The target is the FZ domain of human secreted frizzled-related protein 3: AACEPVRIPLCKSLPWNMTKMPNHLHHSTQANAILAIEQFEGLLGTHCSPDLLFFLCAMYAPICTIDFQHEPIKPCKSVCERARQGCEPILIKYRHSWPENLACEELPVYDRGVCISP

The starting antibody Fv, with VH and VL each numbered sequentially: VH: EVQLVQSGAEVKKPGESLKISCKGSGYTFTDYNIGWVRQMPGKGLEWMGDIYPEYGLKTYSEKFKVQVTISADKSISTAYLQWSSLKASDTAMYYCARIELDEDDPVRAYFYYWGQGTLVTVSS VL: DIVMTQTPLSLSVTPGQPASISCRSSQSLLAYNGINYLHWYLQKPGQSPQLLIYKASSRASGVPDRFSGSGSGTDFTLKISRVEAEDVGVYYCSQMDVDSATFGQGTKVEIK

Backbone model:
Amino acid sequence: AACEPVRIPLCKSLPWNMTKMPNHLHHSTQANAILAIEQFEGLLGTHCSPDLLFFLCAMYAPICTIDFQHEPIKPCKSVCERARQGCEPILIKYRHSWPENLACEELPVYDRGVCISP
Amino acid sequence: EVQLVQSGAEVKKPGESLKISCKGSGYTFTDYNIGWVRQMPGKGLEWMGDIYPEYGLKTYSEKFKVQVTISADKSISTAYLQWSSLKASDTAMYYCARIELDEDDPVRAYFYYWGQGTLVTVSS
Amino acid sequence: DIVMTQTPLSLSVTPGQPASISCRSSQSLLAYNGINYLHWYLQKPGQSPQLLIYKASSRASGVPDRFSGSGSGTDFTLKISRVEAEDVGVYYCSQMDVDSATFGQGTKVEIK
């Protein structure tokens, strides 16, 4: 598939404007990614972590460059961990848990591979 | 039936400490958050903060976060609101309320069950 | 914090006549799921507040059908089709999320 403009409104403030499906959540279209990421609007509004928006956008609308035909770059594990540390207590307070499909354990570590961080 | 029973009215002097209570019954206490709401004489309602008793997770209104302490003792199904040093401006009615979590949105809620209120009077 | 502004602040109504209370929020209360998270409470004289309407238009258990809520986004209305003596009290609009809850100033409803 080709790079397409980022259409997720939440992610328009990020430093990249092109993305490619499927994303790291396996959504085949950006329309499906939009529906899925919108469930986090409330959590983002709590400002529980300054890293949450970057993390979600890197997962749901990964950066795509026209010059590369590589697998989409994942966010670094440390970005996920900071977002989770700040936001998981709020989720627990409201009887939710950190989503399994956003688990930090499988994400790359900066010094051992290519990953994106803010 | 769900009930929230608050401790009785208090008459205190400035500088004294106070801890008022809210005992929940008729439900599993640790399943619900408990919020505290202040109503100054002749005034409206103000949310002060809330607690999830199972893990002691708290949120405070910015206005109240340095003025009061919210806590709970889950072994006796009781939430508390506490002052270390009362001021005359703390004279108010204080309500506890059980927080009903929205089934469709992870961060939305409302109050359904309310305690009867605890009147706190602080006078010199 | 989300500021909730009610109008009017006081309302004097002849029994049997309609009443209408407006609530405006400083931010939209319409969530991604299409639901407006605006709630109405009634505090009768000498009593604790009671939930009247939740999620803009749903009546709480035991609330008569003469009470209705409407509106979306930032503008909401509570209507009482025929005010009765038992409806006297202060009406509050409110919103609550995980990090704050705010109430309007209240609207005192009296019978004239």

All structures and binding effects described here are computer predictions, not measurements.

## Step 1: VH 59

VH T59Y, in CDR-H2, is computed to be unfavorable. The threonine hydrogen-bonds to target K93, whereas the mutant cannot be placed reliably on the target. A bulky ring may be hard to fit here. The starting design remains the template, the best design so far.

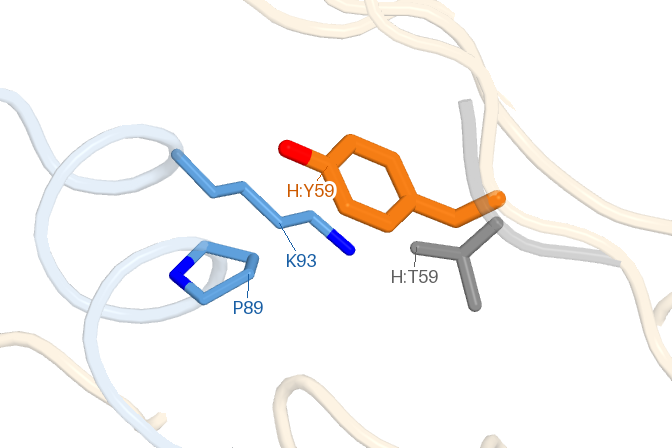
VH T59Y (old side chain gray, new orange) with target P89 and K93 (blue), the old binder overlaid on the new pose. Each close-up shows one of several predicted models, with close polar atoms joined by dashes; some don't hold up in repeat predictions, and the text doesn't count them.

## Step 2: VH 107

In CDR-H3, VH V107I is computed to be neutral. The valine rests against target G42. Isoleucine adds a little hydrophobic bulk, but the mutant's pose is too uncertain to interpret. Valine stays.

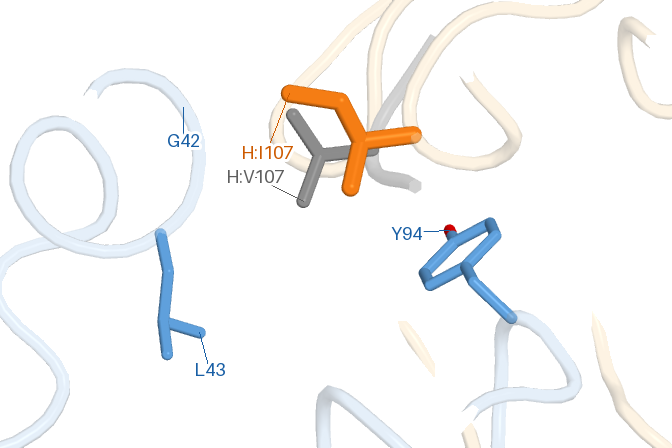
VH V107I with target G42, L43 and Y94.

## Step 3: VH 32 and 57

Together, VH Y32N in CDR-H1 and VH L57D in CDR-H2 are computed to be unfavorable. VH Y32 only grazes target R95, while VH L57 packs against target I92 and K93. No dependable pose emerges. Putting a charge beside hydrophobic I92 may be costly, though neither mutation is isolated. Both are dropped.

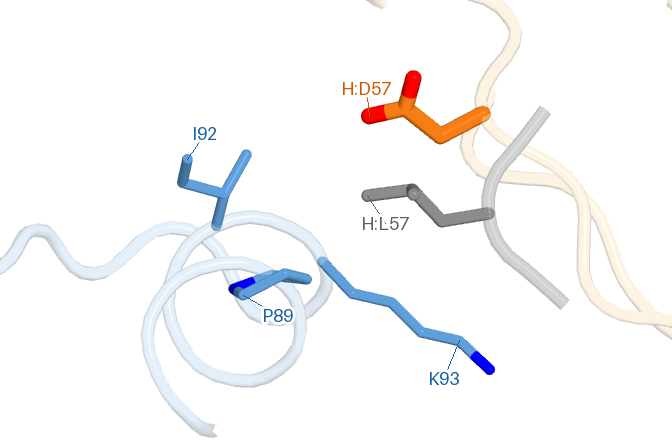
VH L57D with target P89, I92 and K93.

## Step 4: VL 32

The CDR-L1 mutation VL Y32R is computed to be favorable. Tyrosine lies against target E38 and Q39; arginine lies against E38 and E41 and forms a salt bridge with E38. This acidic patch seems to prefer a polar partner to an aromatic ring. The mutant becomes the template.

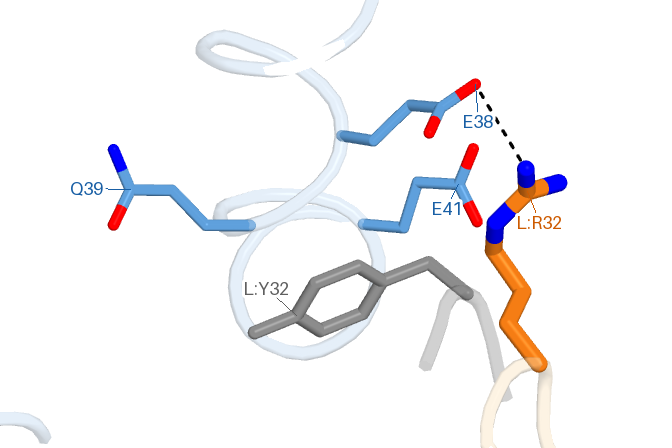
VL Y32R with target E38, Q39 and E41.

## Step 5: VH 55

For VH Y55L, in CDR-H2, the computed effect is strongly unfavorable. Tyrosine packs against target I92, and with leucine the binding mode becomes uncertain. Hydrophobicity alone apparently cannot replace the ring, so tyrosine is kept.

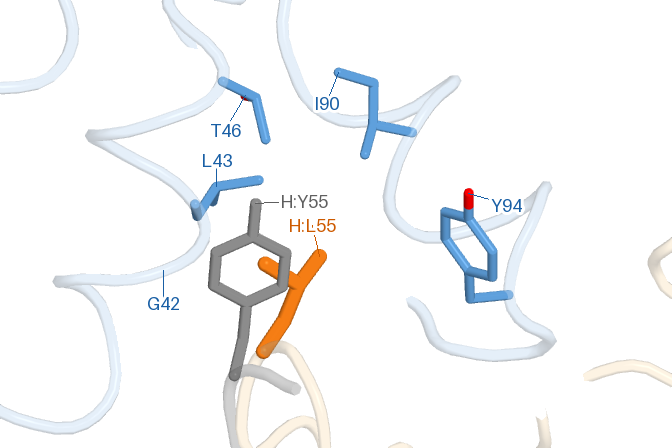
VH Y55L with target G42, L43, T46, I90 and Y94, the old binder overlaid on the new pose.

## Step 6: VH 107

Retested alongside VL R32, VH V107I is again computed to be neutral. Where valine packs against target G42, isoleucine only brushes G42 and Y94. VL V98 gains a backbone hydrogen bond to target Y94, but contacts with target H96, I90 and T46 are lost elsewhere, perhaps offsetting it. The template is unchanged.

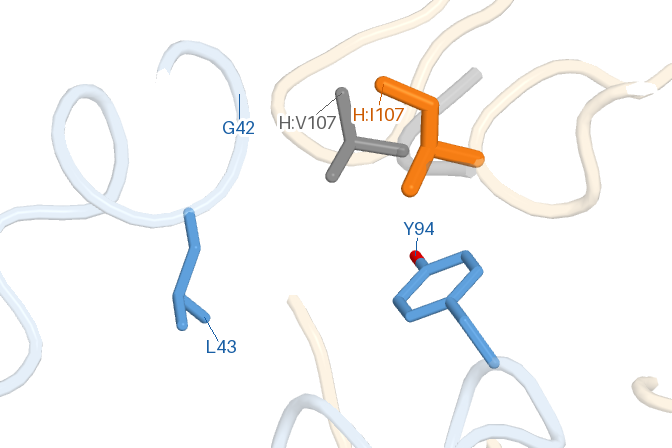
VH V107I with target G42, L43 and Y94.

## Step 7: VL 99

VL D99N, in CDR-L3, is computed to be slightly favorable and joins the template. Both side chains sit against target T46, so the contacts do not explain the gain. A neutral amide may suit that uncharged neighbor a little better than a carboxylate.

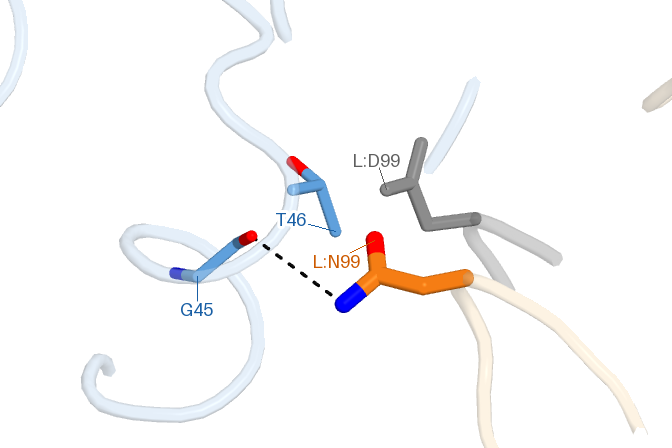
VL D99N with target G45 and T46.

## Step 8: VL 97

The same exchange nearby, VL D97N, is computed to be unfavorable. Either residue makes only marginal contact with target Y94, and VL R32 even gains a hydrogen bond to the backbone of target E38. The contacts leave the penalty unexplained, and the template keeps aspartate.

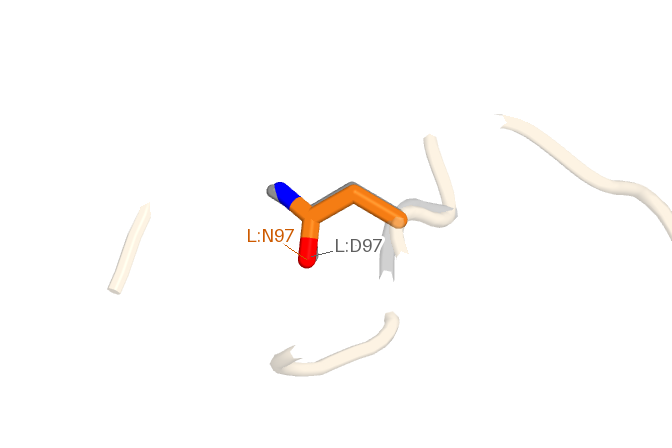
VL D97N, with no target residue close enough to draw.

## Step 9: CDR-H2 and CDR-L3

Combining VH L57W, K58E and T59E with VL V98F is computed to be strongly unfavorable. In the template, all three VH residues meet target K93, K58 only faintly. VH L57 also covers target P89 and I92, and VL V98 touches target T46 and Y94. The mutant has no reliable pose and is discarded; the two large rings may crowd the interface.

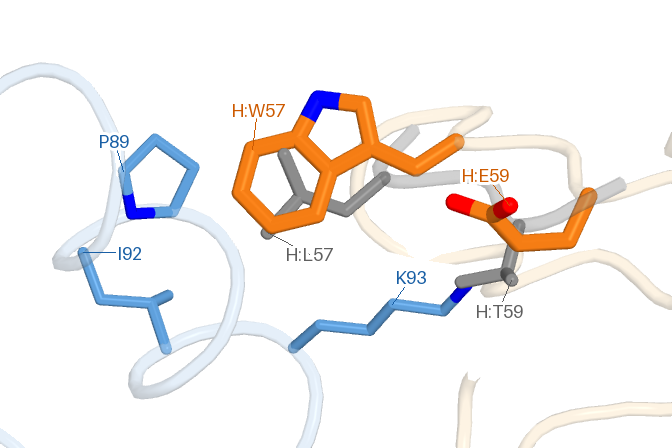
VH L57W and T59E with target P89, I92 and K93.

## Step 10: CDR-H3, CDR-L1 and CDR-L3

VH P106L with VL R32S, D97N and V98A is computed to be strongly favorable. VH P106 touches only target H96, whereas leucine also reaches hydrophobic F40 and L91. VL R32, by now simply resting against target E38 and Q39, gives way to a serine that hydrogen-bonds to E41 and the E38 backbone.

VL A98 keeps target Y94 but releases T46, and VL N97 still barely reaches Y94. Meanwhile, VH V107 gains target L43 and T46, and VH A109 gains Y94, although VH L57 loses target P89. Better hydrophobic seating of CDR-H3 is a plausible cause, but no single mutation can take the credit. All four enter the template, including VL D97N, which is unfavorable alone.

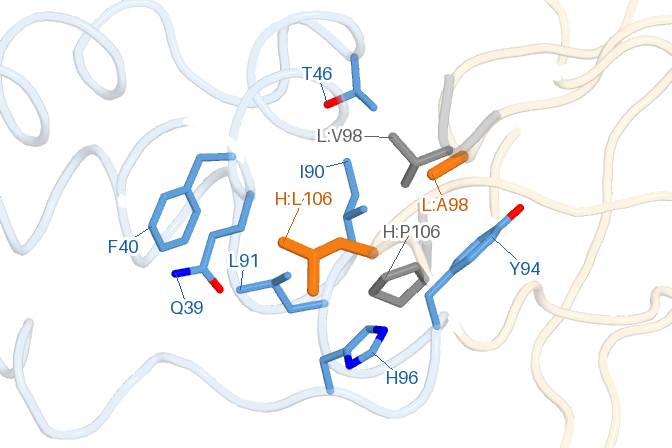
VH P106L and VL V98A with target Q39, F40, T46, I90, L91, Y94 and H96, the old binder overlaid on the new pose.

## Step 11: VH 33 and 50

The pair VH N33F (CDR-H1) and VH D50Q (CDR-H2) is computed to be strongly unfavorable. Phenylalanine packs against target K93, Y94 and R95 but cannot make asparagine's hydrogen bonds to R95 and the K93 backbone. Glutamine forfeits aspartate's salt bridge with K93. The pose shifts, and VH D31 and Y52 also lose contacts. This stretch seems to need its polar partners, and the template keeps them.

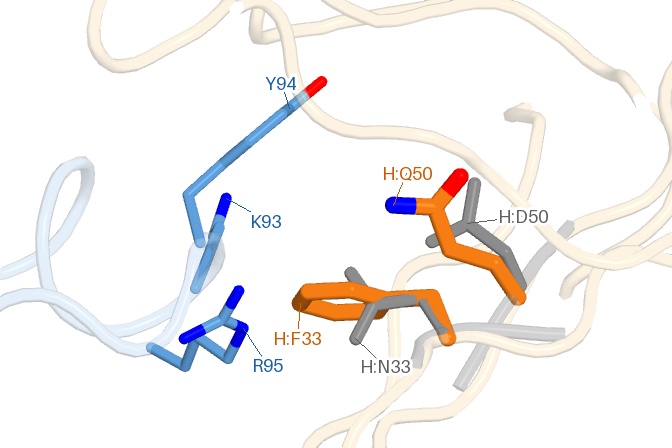
VH N33F and D50Q with target K93, Y94 and R95, the old binder overlaid on the new pose.

## Step 12: The three VH loops

As a set, VH D31E, Y52E, V107I and A109F are computed to be neutral. VH E52 trades packing against target I92, K93 and R95 for a salt bridge with R95. VH I107 exchanges target T46 for Y94, while VH E31 and F109 preserve contacts with R95 and Y94, respectively. In the shifted pose, VH D50 bonds to target Y94 instead of K93. Gains and losses appear to cancel, and the set is not adopted.

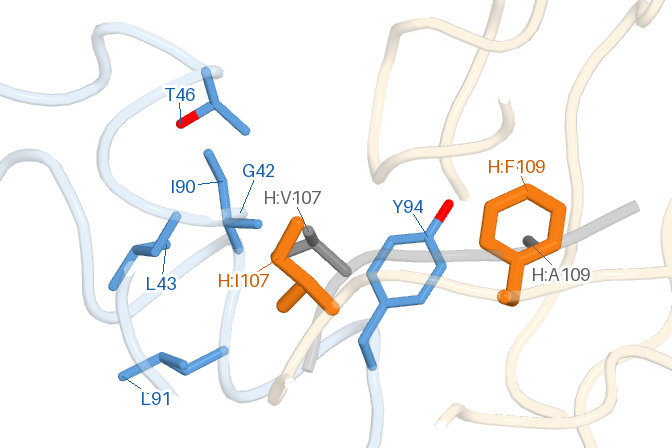
VH V107I and A109F with target G42, L43, T46, I90, L91 and Y94.

## Step 13: VH 52

On its own, VH Y52Q is computed to be strongly unfavorable. The CDR-H2 tyrosine spans target I92, K93 and R95, and glutamine yields no trustworthy pose. It may fail because it offers neither the ring's broad surface nor glutamate's charge, although glutamate was tested only with other mutations. Tyrosine stays.

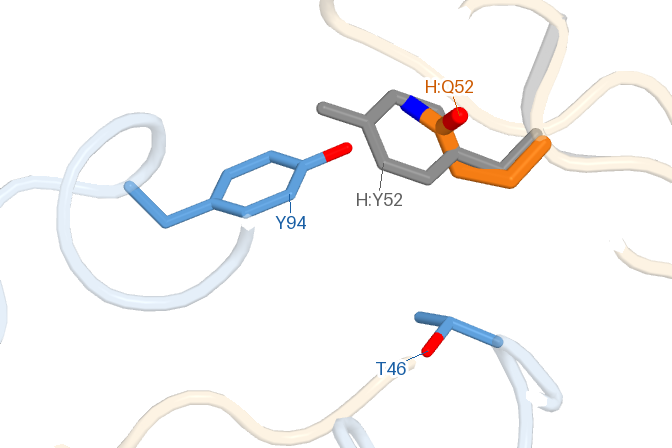
VH Y52Q with target T46 and Y94, the old binder overlaid on the new pose.

## Step 14: VL 32 and 98

Restoring two starting residues through VL S32Y and A98V is computed to be unfavorable. Tyrosine keeps the backbone hydrogen bond to target E41 but loses serine's side-chain bonds to E38 and E41. Valine touches target T46, I90 and K93 as well as Y94, so broader contact is no guarantee of improvement. The lost bonds may matter more, and the template retains both small residues.

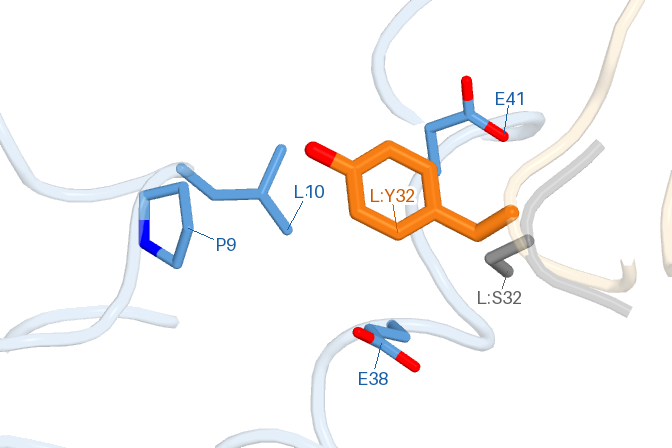
VL S32Y with target P9, L10, E38 and E41.

## Step 15: The three VH loops

For VH Y32H, T59E, L106T and V107I together, the computed effect is unfavorable. VH T106 holds target H96 but loses F40 and L91, and VH E59 lacks threonine's hydrogen bond to target K93. The other two positions keep their contacts, while VL S32 loses several with target E38 and E41. Reduced hydrophobic reach at VH 106 plausibly contributes. The template stands.

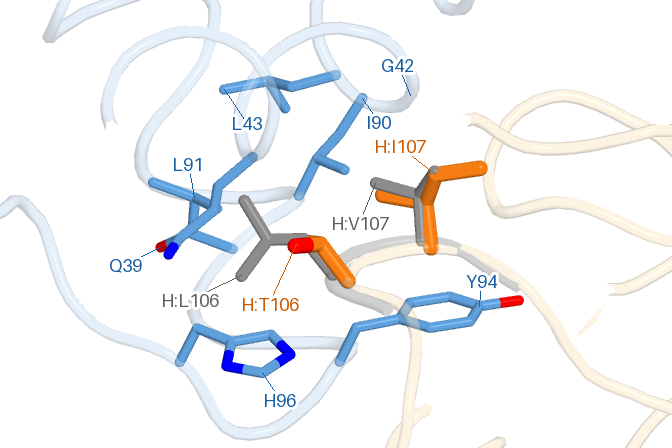
VH V107I and L106T with target Q39, G42, L43, I90, L91, Y94 and H96.

## Step 16: CDR-H2, CDR-H3 and CDR-L3

VH Y52I, L101Y and L106N plus VL N99W are computed to be strongly unfavorable. The original VH residues together cover target F40 and the stretch from L91 to H96, while VL N99 meets target T46. Reshaping so much packing at once may be disruptive, but without a credible pose the cause stays open. None is kept.

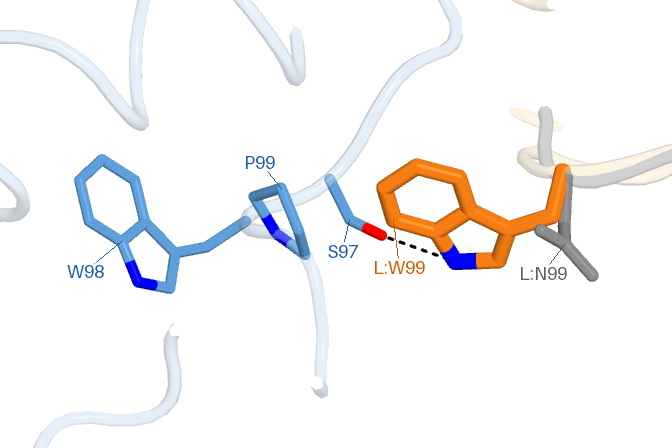
VL N99W with target S97, W98 and P99, the old binder overlaid on the new pose.

## Step 17: VH 104 and VL 58

Pairing VH D104Y in CDR-H3 with VL S58D in CDR-L2 is computed to be favorable. Neither original residue contacts the target steadily; afterward, VH Y104 merely skims target E38 and Q39, and VL D58 still has no stable partner. The pose shifts: VH N33 and D50 engage target Y94 and give up bonds to R95 and K93, respectively. Removing a negative charge near target E38 might help, but direct contacts explain little. Both mutations join the template.

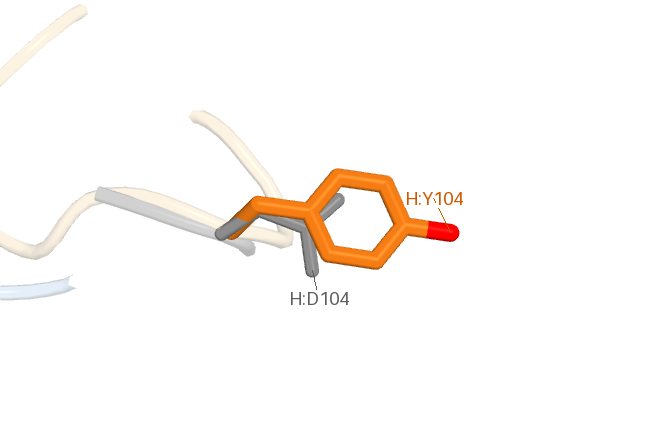
VH D104Y, the old binder overlaid on the new pose, with no target residue close enough to draw.

## Step 18: VH 59

On this template, VH T59Y is computed to be strongly unfavorable. Threonine now hydrogen-bonds to target Y94, whereas tyrosine leans on K93. VH D50 swings from Y94 back to K93, and VH L57 loses its K93 contact. The ring seems to disturb its neighbors and is rejected.

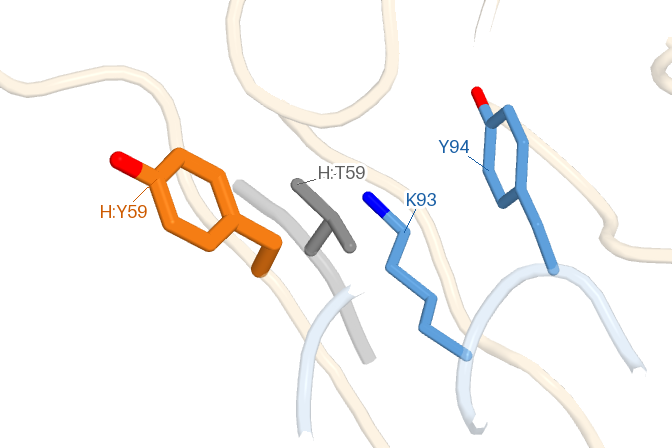
VH T59Y with target K93 and Y94.

## Step 19: VH 59

VH T59A is computed to make little difference. Alanine loses the hydrogen bond to target Y94 and scarcely reaches K93, while VH D50 regains its K93 salt bridge and VH Y52 and Y55 regain target I92. This suggests that tyrosine's penalty comes more from bulk than from the lost bond. Threonine is retained.

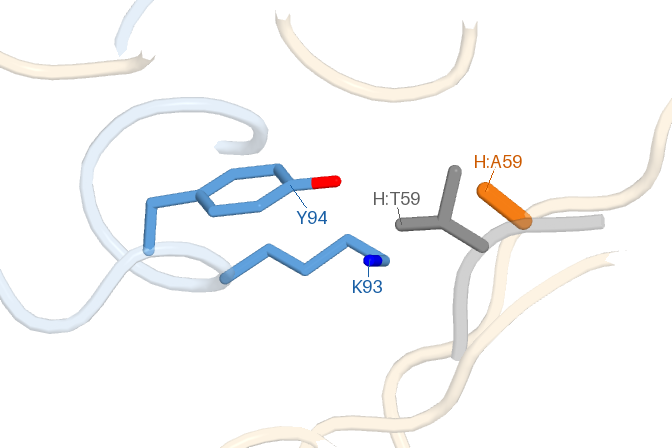
VH T59A with target K93 and Y94.

## What the predictions favor

The best design is the template from step 17, predicted to be far more favorable than the start. It carries VH D104Y and P106L with VL Y32S, S58D, D97N, V98A and D99N, and its interface is modelled with confidence.

Its sequence: VH: EVQLVQSGAEVKKPGESLKISCKGSGYTFTDYNIGWVRQMPGKGLEWMGDIYPEYGLKTYSEKFKVQVTISADKSISTAYLQWSSLKASDTAMYYCARIELDEYDLVRAYFYYWGQGTLVTVSS VL: DIVMTQTPLSLSVTPGQPASISCRSSQSLLASNGINYLHWYLQKPGQSPQLLIYKASDRASGVPDRFSGSGSGTDFTLKISRVEAEDVGVYYCSQMNANSATFGQGTKVEIK

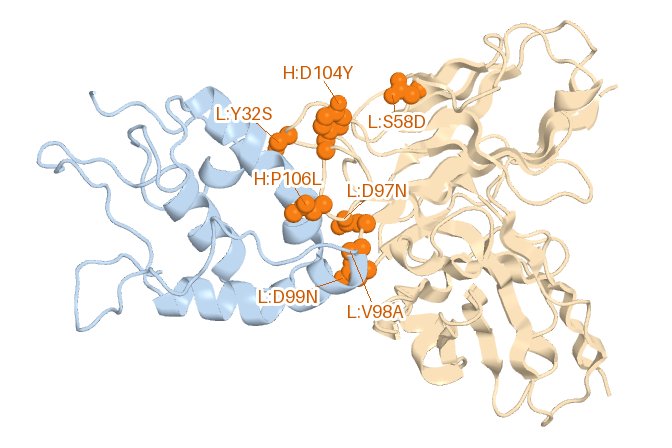
The final complex, target pale blue and binder pale orange, with side chains that differ from the start as orange spheres.

The predicted interface rests on two stretches of the target. Along target L91 to H96, the predictions favor polar partners at VH N33 and D50, aromatic rings at VH 52 and 55, leucines at VH 57 and 101, and a small residue at VH 59. Along target E38 to T46, they favor valine or isoleucine at VH 107, a hydrogen-bonding serine at VL 32 together with a small VL 98, and, slightly, a neutral amide at VL 99. A hydrophobic leucine at VH 106 bridges the two stretches through target F40, L91 and H96.

The predictions argue against a bulky ring at VH 59, glutamine at VH 52 and leucine at VH 55. With less certainty, because these mutations come in groups, they also disfavor aspartate or tryptophan at VH 57, short polar residues at VH 106, and giving up the polar bonds of VH 33 and 50 for packing.